Substitutions in a minibinder against a bacterial DUF4062 domain-containing protein

The surface this binder covers on its target, a bacterial DUF4062 domain-containing protein, is mostly helical. Leucine, methionine and aromatic side chains form a nonpolar patch, bordered by glutamines and charged residues. The 90-residue minibinder lays its first two helices across this surface.

Target sequence: MNLIFVSSPQTEFAQERKELCYFVLTDPYLKQYFDVFLFENLPANRQNPENNYRNKVYECKVYLGLFGRTYGTPDDEGVSATEREFDYAIELGKDCLVYLKRLPPSARQAQKMNGLISKARRLVTYETFQSVDELKLKVMQSLLLWQQNLSSLGAPGNE

Starting binder sequence: MSEEQMRKWLKKFFKELIRKSKRILRRGDLEQVEEQIDVLKAAERIAKFHGLDEILEEIEELLEKFEKFVEEHEDDDDDDDRRRRRRRRR

This is the structural model for those sequences.
């Protein structure tokens, strides 16, 4: 079973995280090959939160990033959980699928999220989306090609 | 995984997406129609990549209908059209 680590600001992408997880785990084809990790679904355990996400990023076969408007809560070093997860996945050389939400003209993007997106564009290929259905479709295609060892979006920094 | 099995699964998936898209167009909610155009464009690209020619043709025909719907309603009084349809159905 290939583990997908879903990384994003949780509040902003709550719907996408839930619907992607449900889609992958219930689709007759995808459920045979993939499992999904969502931090919010982790049962209570004795490990601290940092060890839990690092272990799951280490275990994953695919890092799946959702980036949009918000950055998340920075820690003492000014870094969000989302960015730490991405940086760790890159450090480990994981296959990364990054999806950038298209924002309405009136939306303001957090400066630090703009910075994370800029970093991701230099290191991995990406797709954009607006609706959850568009995201599901693009994720499905990327997972099918990943499983066939084909690079659908190209990841020049990862190859 | 065999390409034949994947293509068979994709055809079933896209047929359901096409059915959903036809329902969205029939409902006639401009925002839902506009949102679904992005989904259909992604589906078009994927169907083309996998050589699903019949599915691709259906998606392209549906896209034309969706885009025509949006053009006809950008500067239009959609409420008036909806009221006329409701009166006719009664």
């Amino acid at each position: 079973m290939n583990l997908i680590f879903v990384s994003s600001p949780q509040t902003e992408f709550a719907q996408e995280r839930k619907e992607l997880c449900y889609f992958v785990l219930t689709d007759p084809y995808l459920k045979q090959y993939f499992d999904v990790f969502l931090f919010e679904n982790l049962p209570a355990n004795r490990q601290n939160p940092e060890n839990n996400y690092r272990n799951k990023v280490y275990e994953c076969k695919v890092y799946l990033g959702l980036f949009g408007r918000t950055y998340g809560t920075p820690d003492d070093e000014g870094v969000s959980a989302t960015e730490r997860e991405f940086d760790y996945a890159i450090e480990l050389g994981k296959d990364c699928l990054v999806y950038l939400k298209r924002l309405p003209p009136s939306a303001r993007q957090a400066q630090k999220m703009n910075g994370l997106i800029s970093k991701a564009r230099r290191l991995v290929t990406y797709e954009t989306f607006q609706s959850v259905d568009e995201l599901k479709l693009k994720v499905m295609q990327s997972l099918l090609l990943w499983q066939q060892n084909l690079s659908s979006l190209g990841a020049p920094g990862n190859e | 995984m065999s390409e034949e099995q994947m293509r068979k699964w994709l055809k079933k998936f896209f047929k359901e997406l096409i059915r959903k898209s036809k329902r969205i167009l029939r409902r006639g909610d401009l925002e839902q129609v506009e949102e679904q155009i992005d989904v259909l464009k992604a589906a078009e690209r994927i169907a083309k990549f996998h050589g699903l020619d019949e599915i691709l043709e259906e998606i392209e025909e549906l896209l034309e209908k969706f885009e025509k719907f949006v053009e006809e309603h950008e500067d239009d009084d959609d409420d008036d059209d909806r009221r006329r349809r409701r009166r006719r159905r009664r």

All structures and binding effects described here are computed predictions, and none is an experimental measurement. Each step makes one or more substitutions in the current lead, the best design so far, and is compared with it.

Step 1. Ala42→Phe enlarges a residue in the binder's second helix that only grazes target Leu137 and Lys138. For this binder, the substitution is predicted to hinder binding, and it is dropped. The ring rests against target Leu137, Lys138 and Gln141, but binder Leu10 loses target Leu144 and binder Glu35 loses target Ser131. The added bulk may nudge both helices out of position.

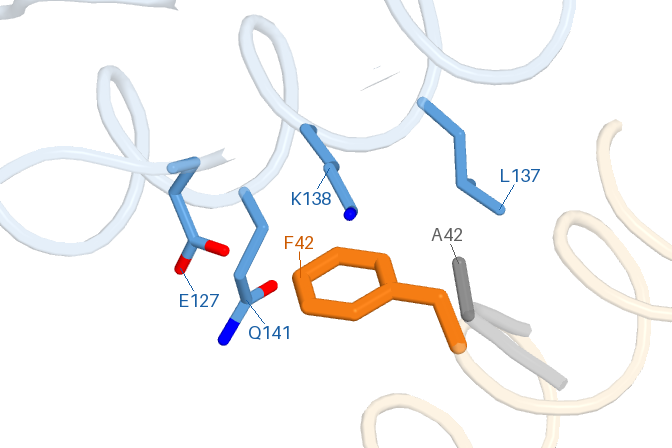
Ala42→Phe, with the old side chain in gray, the new one in orange, and target Glu127, Leu137, Lys138 and Gln141 in blue. Here and below, any dashes link polar atoms that lie close in one sampled model; the text follows the consensus of the predictions, so the two can differ.

Step 2. Trp9→Asn, Val39→Asn and Ile46→Gln replace hydrophobic side chains with amides. Binder Trp9 lies against target Asp27, Tyr29, Met140 and Leu144, Val39 against target Asp133 and Glu134, and Ile46 against target Leu137 and Gln141. The variant's predicted affinity is far lower than the current lead's, so it is discarded. No reliable bound arrangement emerges. Lost nonpolar packing is a plausible cause, though no single substitution can be blamed.

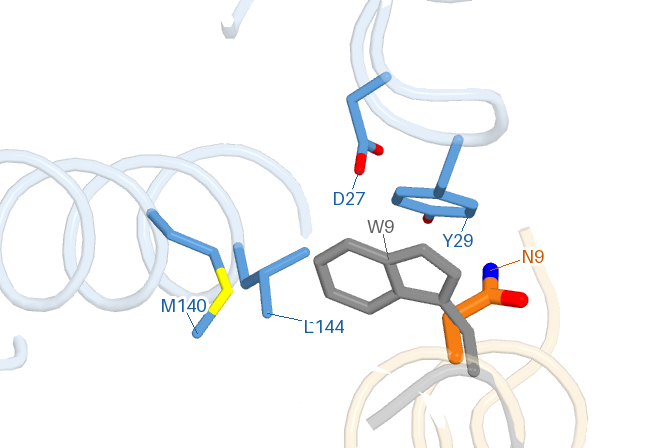
Trp9→Asn, with the variant overlaid on the earlier design's pose, beside target Asp27, Tyr29, Met140 and Leu144.

Step 3. Phe13→Met changes a first-helix residue that contacts target Phe23, Leu137 and Met140. With methionine in place, modelled binding is stronger than for the current lead, and the substitution is carried forward. Met13 keeps target Phe23 and Met140 but gives up Leu137. A flexible side chain might settle more easily here, but the contacts alone do not explain the gain.

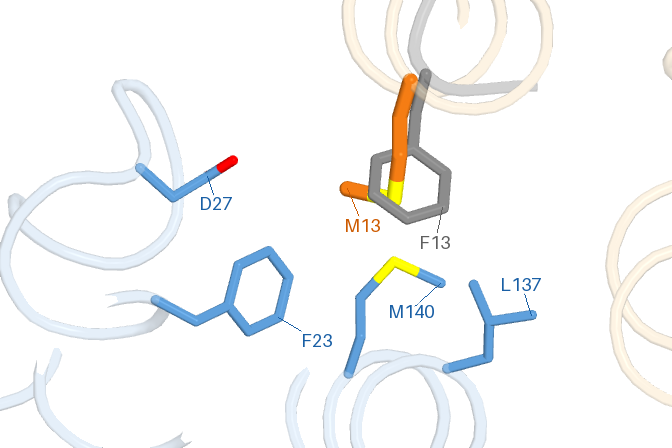
Phe13→Met among target Phe23, Asp27, Leu137 and Met140.

Step 4. Trp9→Tyr, Met13→Tyr and Asp53→Pro come together. In the current lead, Trp9 hydrogen-bonds to target Asp27 and also lies against target Tyr29, Leu30, Met140 and Leu144. Met13 touches target Phe23 and Met140, while Asp53, in the third helix, has no lasting target contact. Relative to the current lead, the set is predicted to strengthen the association, and all three substitutions are kept. Tyr9 retains the hydrogen bond and the packing except with target Leu30, and Tyr13 adds target Leu137. Binder Met1 gains target Leu144 and binder Phe14 gains Leu137, while binder Ile46 loses target Met140. Tyrosine, a ring with a polar tip, may suit the edge of the nonpolar patch, but the proline could also contribute.

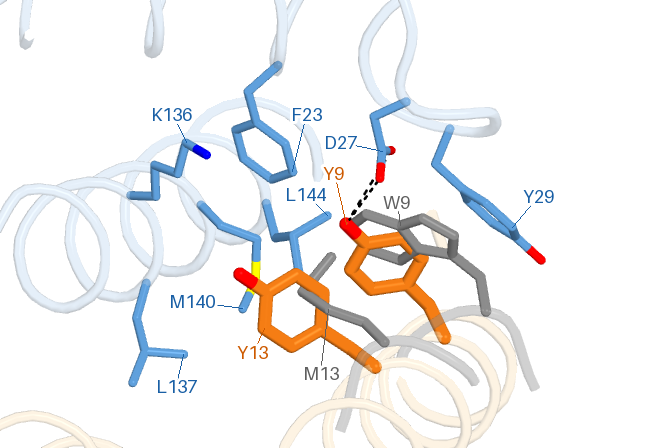
Trp9→Tyr and Met13→Tyr with target Phe23, Asp27, Tyr29, Leu137, Met140 and Leu144.

Step 5. Gln5→Ile puts a branched hydrocarbon at a first-helix position that just brushes target Tyr29. The modelled complex is likely no different in strength from that of the current lead, so Gln5 stays. Isoleucine finds no stable partner on the target, which probably leaves its hydrophobic surface unused.

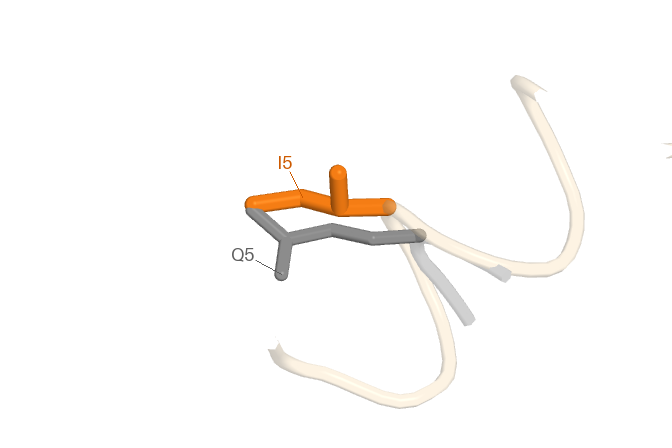
Gln5→Ile, with no target residue near enough to be drawn.

Step 6. Gln5→Asn shortens the same side chain at the fringe of target Tyr29 while keeping its amide. In essence, the substitution is expected to leave binding as it was, and it is not adopted. Asparagine also makes no persistent contact, suggesting that this position contributes little.

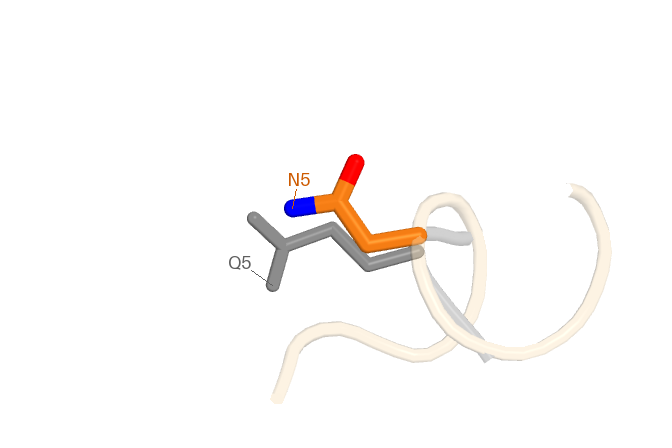
Gln5→Asn, with no target residue within drawing range.

Step 7. Asp38→Phe, Ala43→Trp and Phe49→Thr all fall in the second helix. Asp38 forms a salt bridge with target Arg102 while sitting near the like-charged target Glu134. Ala43 lightly touches target Leu137, and Phe49 rests on target Leu145. For this binder, the combination is predicted to hinder binding severely, and it is rejected. The variant cannot be placed on the target with confidence. Removing the salt bridge or forcing tryptophan into an alanine's space could be responsible, but these effects cannot be separated from that of the threonine.

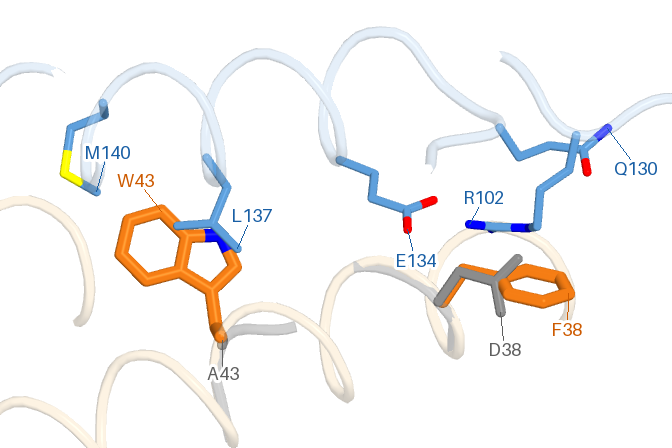
Asp38→Phe and Ala43→Trp, with the variant overlaid on the earlier design's pose, near target Arg102, Gln130, Glu134, Leu137 and Met140.

Step 8. Met6→Leu and Ala42→His alter both contacting helices. Met6 spans target Leu144, Leu145 and Gln148, and Ala42 skims target Glu134, Leu137 and Lys138. Computed affinity is far lower than for the current lead, so neither is kept. Leu6 reaches only Leu144, while His42 presses on Leu137 and Lys138 and hydrogen-bonds to target Gln141. Binder Met1 and Leu10 both lose Leu144, and binder Arg45 loses a salt bridge with target Glu127. As in step 1, bulk at position 42 seems to buy local contacts at the cost of others, although leucine's shorter reach may share the blame.

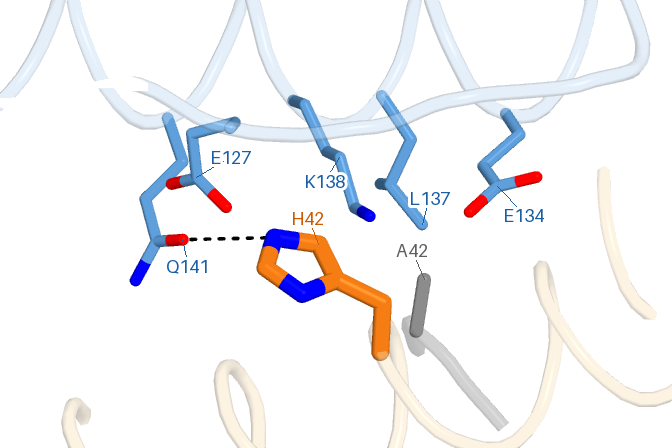
Ala42→His with target Glu127, Glu134, Leu137, Lys138 and Gln141.

Step 9. Phe49→Gln and Phe66→Ala remove two aromatic rings. Phe49 leans on target Leu145, and Phe66, in the third helix, has no regular contact with the target. With both substitutions in place, predicted binding is stronger, and the variant becomes the current lead. Gln49 trades the Leu145 contact for a hydrogen bond to target Gln141, while Ala66 remains off the interface. Pairing amide with amide may suit this polar border, though an indirect effect of Ala66 on the binder's fold is also possible.

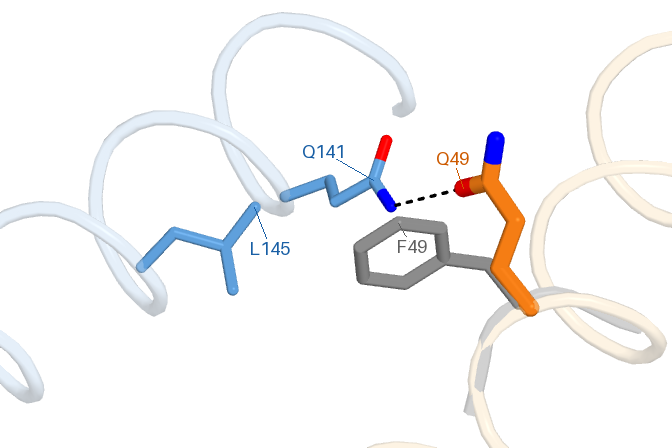
Phe49→Gln beside target Gln141 and Leu145.

Step 10. Tyr9→Val and His50→Arg change two hydrogen-bonding residues. Tyr9 bonds to target Asp27 and nestles among target Tyr29, Met140 and Leu144, while His50 bonds to target Gln141. Relative to the current lead, the pair greatly weakens the modelled association and is dropped. Val9 keeps only Tyr29 and Leu144, and Arg50 makes just glancing contact with target Gln141 and Leu145. The missing hydrogen bonds and thinner packing probably account for the decline together.

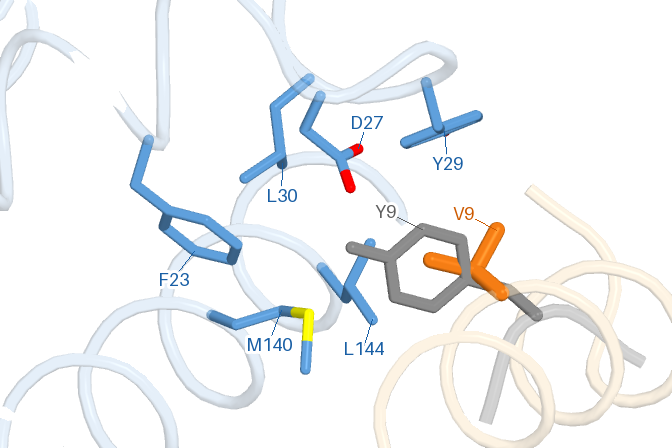
Tyr9→Val with target Phe23, Asp27, Tyr29, Leu30, Met140 and Leu144.

Step 11. Leu30→Phe changes the binder's own Leu30, a second-helix residue with no sustained target contact. The predicted complex is likely neither tighter nor looser than with the current lead, so leucine stays. The phenylalanine does not engage the target either, which fits a position outside the interface.

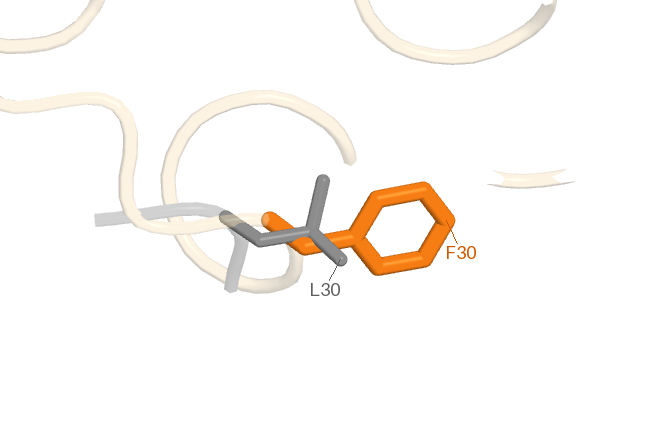
Binder Leu30→Phe, with no target residue close enough to appear.

Step 12. His50→Phe puts a nonpolar ring in place of one that hydrogen-bonds to target Gln141. The net predicted effect is to leave binding as it was, and His50 is retained. Phe50 settles against target Leu144 and Leu145. Binder Met6, Leu17 and Asp38 gain packing with target Tyr29, Leu137 and Glu134, respectively, while binder Met1 and Tyr9 lose Leu144 and Met6 loses Leu145. Gains and losses appear to cancel.

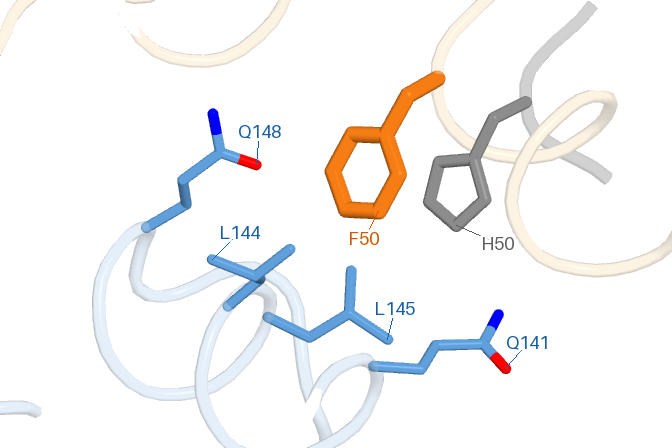
His50→Phe near target Gln141, Leu144, Leu145 and Gln148.

Step 13. Tyr9→Phe, Leu17→Phe and Lys20→Phe line the first helix with phenylalanines. Besides its ring packing, Tyr9 hydrogen-bonds to target Asp27. Leu17 grazes target Leu137, and Lys20 forms a salt bridge with target Asp133. For this binder, the set is expected to hinder binding greatly, and it is discarded. There is no dependable bound structure to inspect. Phenylalanine can supply neither the hydrogen bond nor the salt bridge, which may explain the result, as may crowding at position 17.

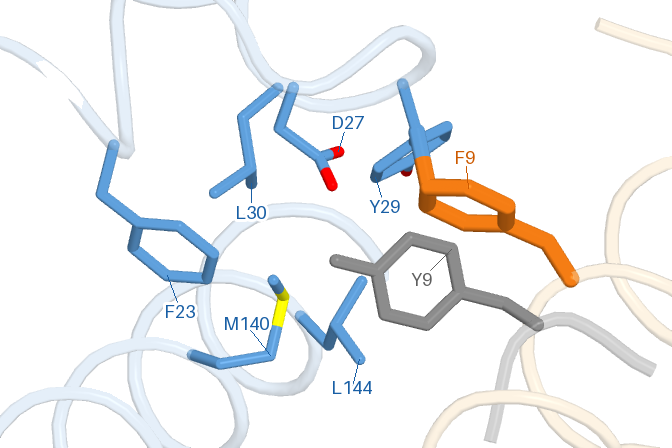
Tyr9→Phe with target Phe23, Asp27, Tyr29, Leu30, Met140 and Leu144.

Step 14. Glu3→Ser shortens and neutralizes a first-helix residue that scarcely reaches target Gln148. The variant's computed affinity is similar to the current lead's, so it is not carried forward. Ser3 does hydrogen-bond to Gln148, but a bond at the rim competes with water and may bring little net benefit.

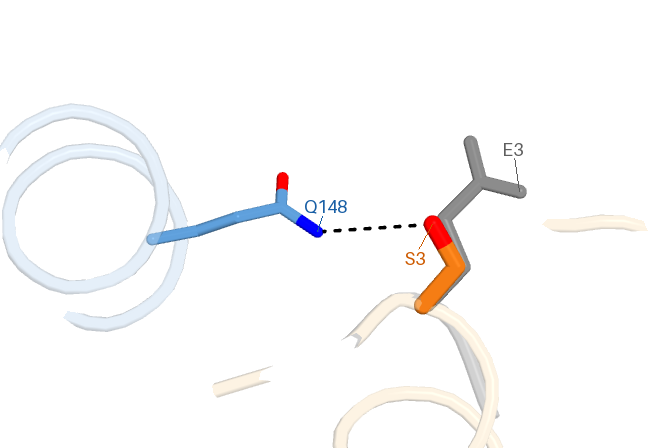
Glu3→Ser beside target Gln148.

Step 15. Glu3→Asp, Lys20→Arg and Ala43→Gly each preserve charge. Glu3 and Ala43 have only faint contact with target Gln148 and Leu137, respectively, and Lys20 pairs with target Asp133. With these substitutions in place, modelled binding is about the same as for the current lead, which stands. Asp3 hydrogen-bonds to Gln148, Arg20 keeps the salt bridge, Gly43 still skims Leu137, and binder Leu17 moves into closer contact with Leu137. Either positive side chain seems able to serve at position 20.

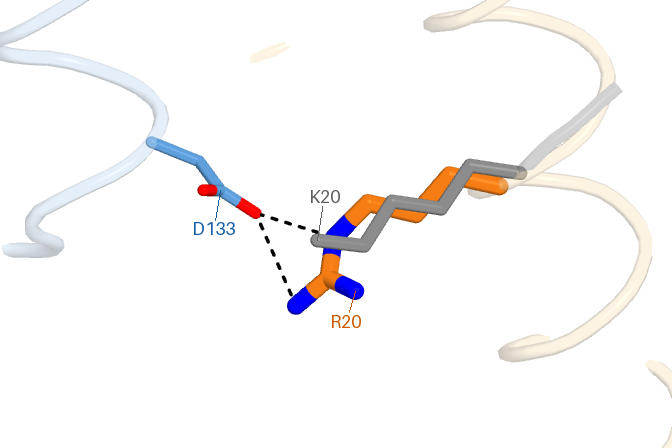
Lys20→Arg beside target Asp133.

Step 16. Met6→Leu, Leu10→Met and Tyr13→Thr reshape the first helix's contact face. Met6 covers target Leu144, Leu145 and Gln148, Leu10 covers target Met140 and Leu144, and Tyr13 covers target Phe23, Leu137 and Met140. Relative to the current lead, the set is predicted to weaken the association, and it is dropped. Leu6 and Met10 hold only Leu144, and Thr13 only Met140. Binder Leu17 gains packing with Leu137, apparently too little to offset the reduced coverage of the nonpolar patch.

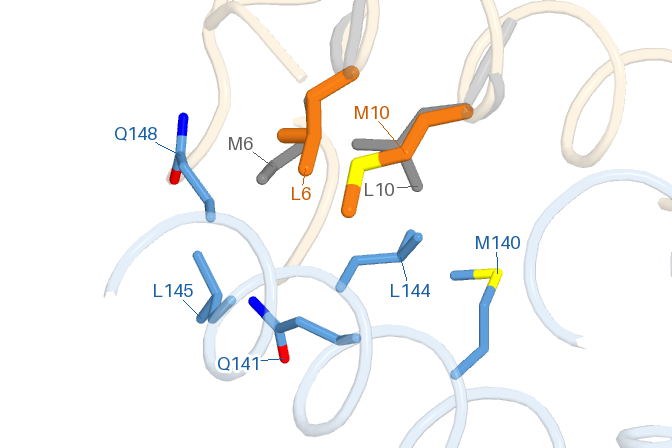
Met6→Leu and Leu10→Met with target Met140, Gln141, Leu144, Leu145 and Gln148.

Step 17. Lys20→Leu, made alone, removes the charge that pairs with target Asp133. The modelled complex is likely far looser than with the current lead, so lysine stays. Leu20 lies against target Leu137 instead, and the binder shifts on the target. Together with steps 13 and 15, this suggests that the salt bridge helps hold the binder in register.

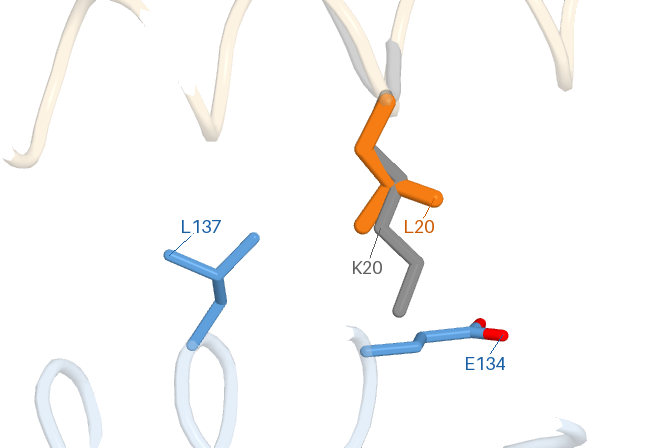
Lys20→Leu, with the old binder overlaid on the new pose, near target Glu134 and Leu137.

The best design overall is the lead from step 9, which is predicted to bind far better than the starting binder, with a confidently modelled interface. It differs from the start by Trp9→Tyr, Phe13→Tyr, Phe49→Gln, Asp53→Pro and Phe66→Ala.

Final binder sequence: MSEEQMRKYLKKYFKELIRKSKRILRRGDLEQVEEQIDVLKAAERIAKQHGLPEILEEIEELLEKAEKFVEEHEDDDDDDDRRRRRRRRR

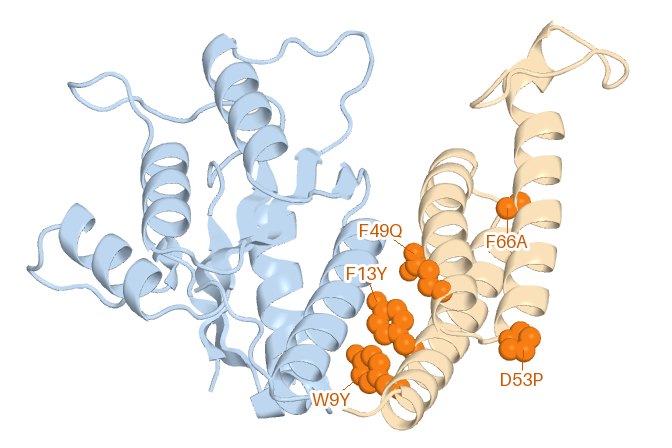
The whole final complex, with the target in pale blue, the binder in pale orange, and side chains that differ from the start as orange spheres.

The predictions favor a binder that covers target Phe23, Tyr29, Leu137, Met140 and Leu144 with well-fitted nonpolar and aromatic side chains. Binder Met6, Tyr9, Leu10, Tyr13 and Ile46 do much of this work, helped by Met1 and Phe14, while Val39 rests against target Asp133 and Glu134. Position 9 appears to need a large ring that can also hydrogen-bond to target Asp27. At position 13, methionine is favored over phenylalanine, and tyrosine is supported only as part of a combination.

Around the patch, the predictions favor matched polar partners. The clearest is a positive residue at binder position 20, facing target Asp133. The best design also pairs Asp38 with target Arg102, and Gln49 and His50 with target Gln141, although phenylalanine serves about as well at position 50. The substitutions tried at binder positions 3, 5 and 30 make little predicted difference.

The changes to avoid are added bulk at binder position 42 and loss of the charge at position 20. Combined substitutions also argue, less directly, against small side chains at positions 9 and 13, leucine at position 6, and stripping hydrophobic residues from the contact face. In these predictions a new contact is no guarantee of tighter binding, especially when it displaces packing the binder already has.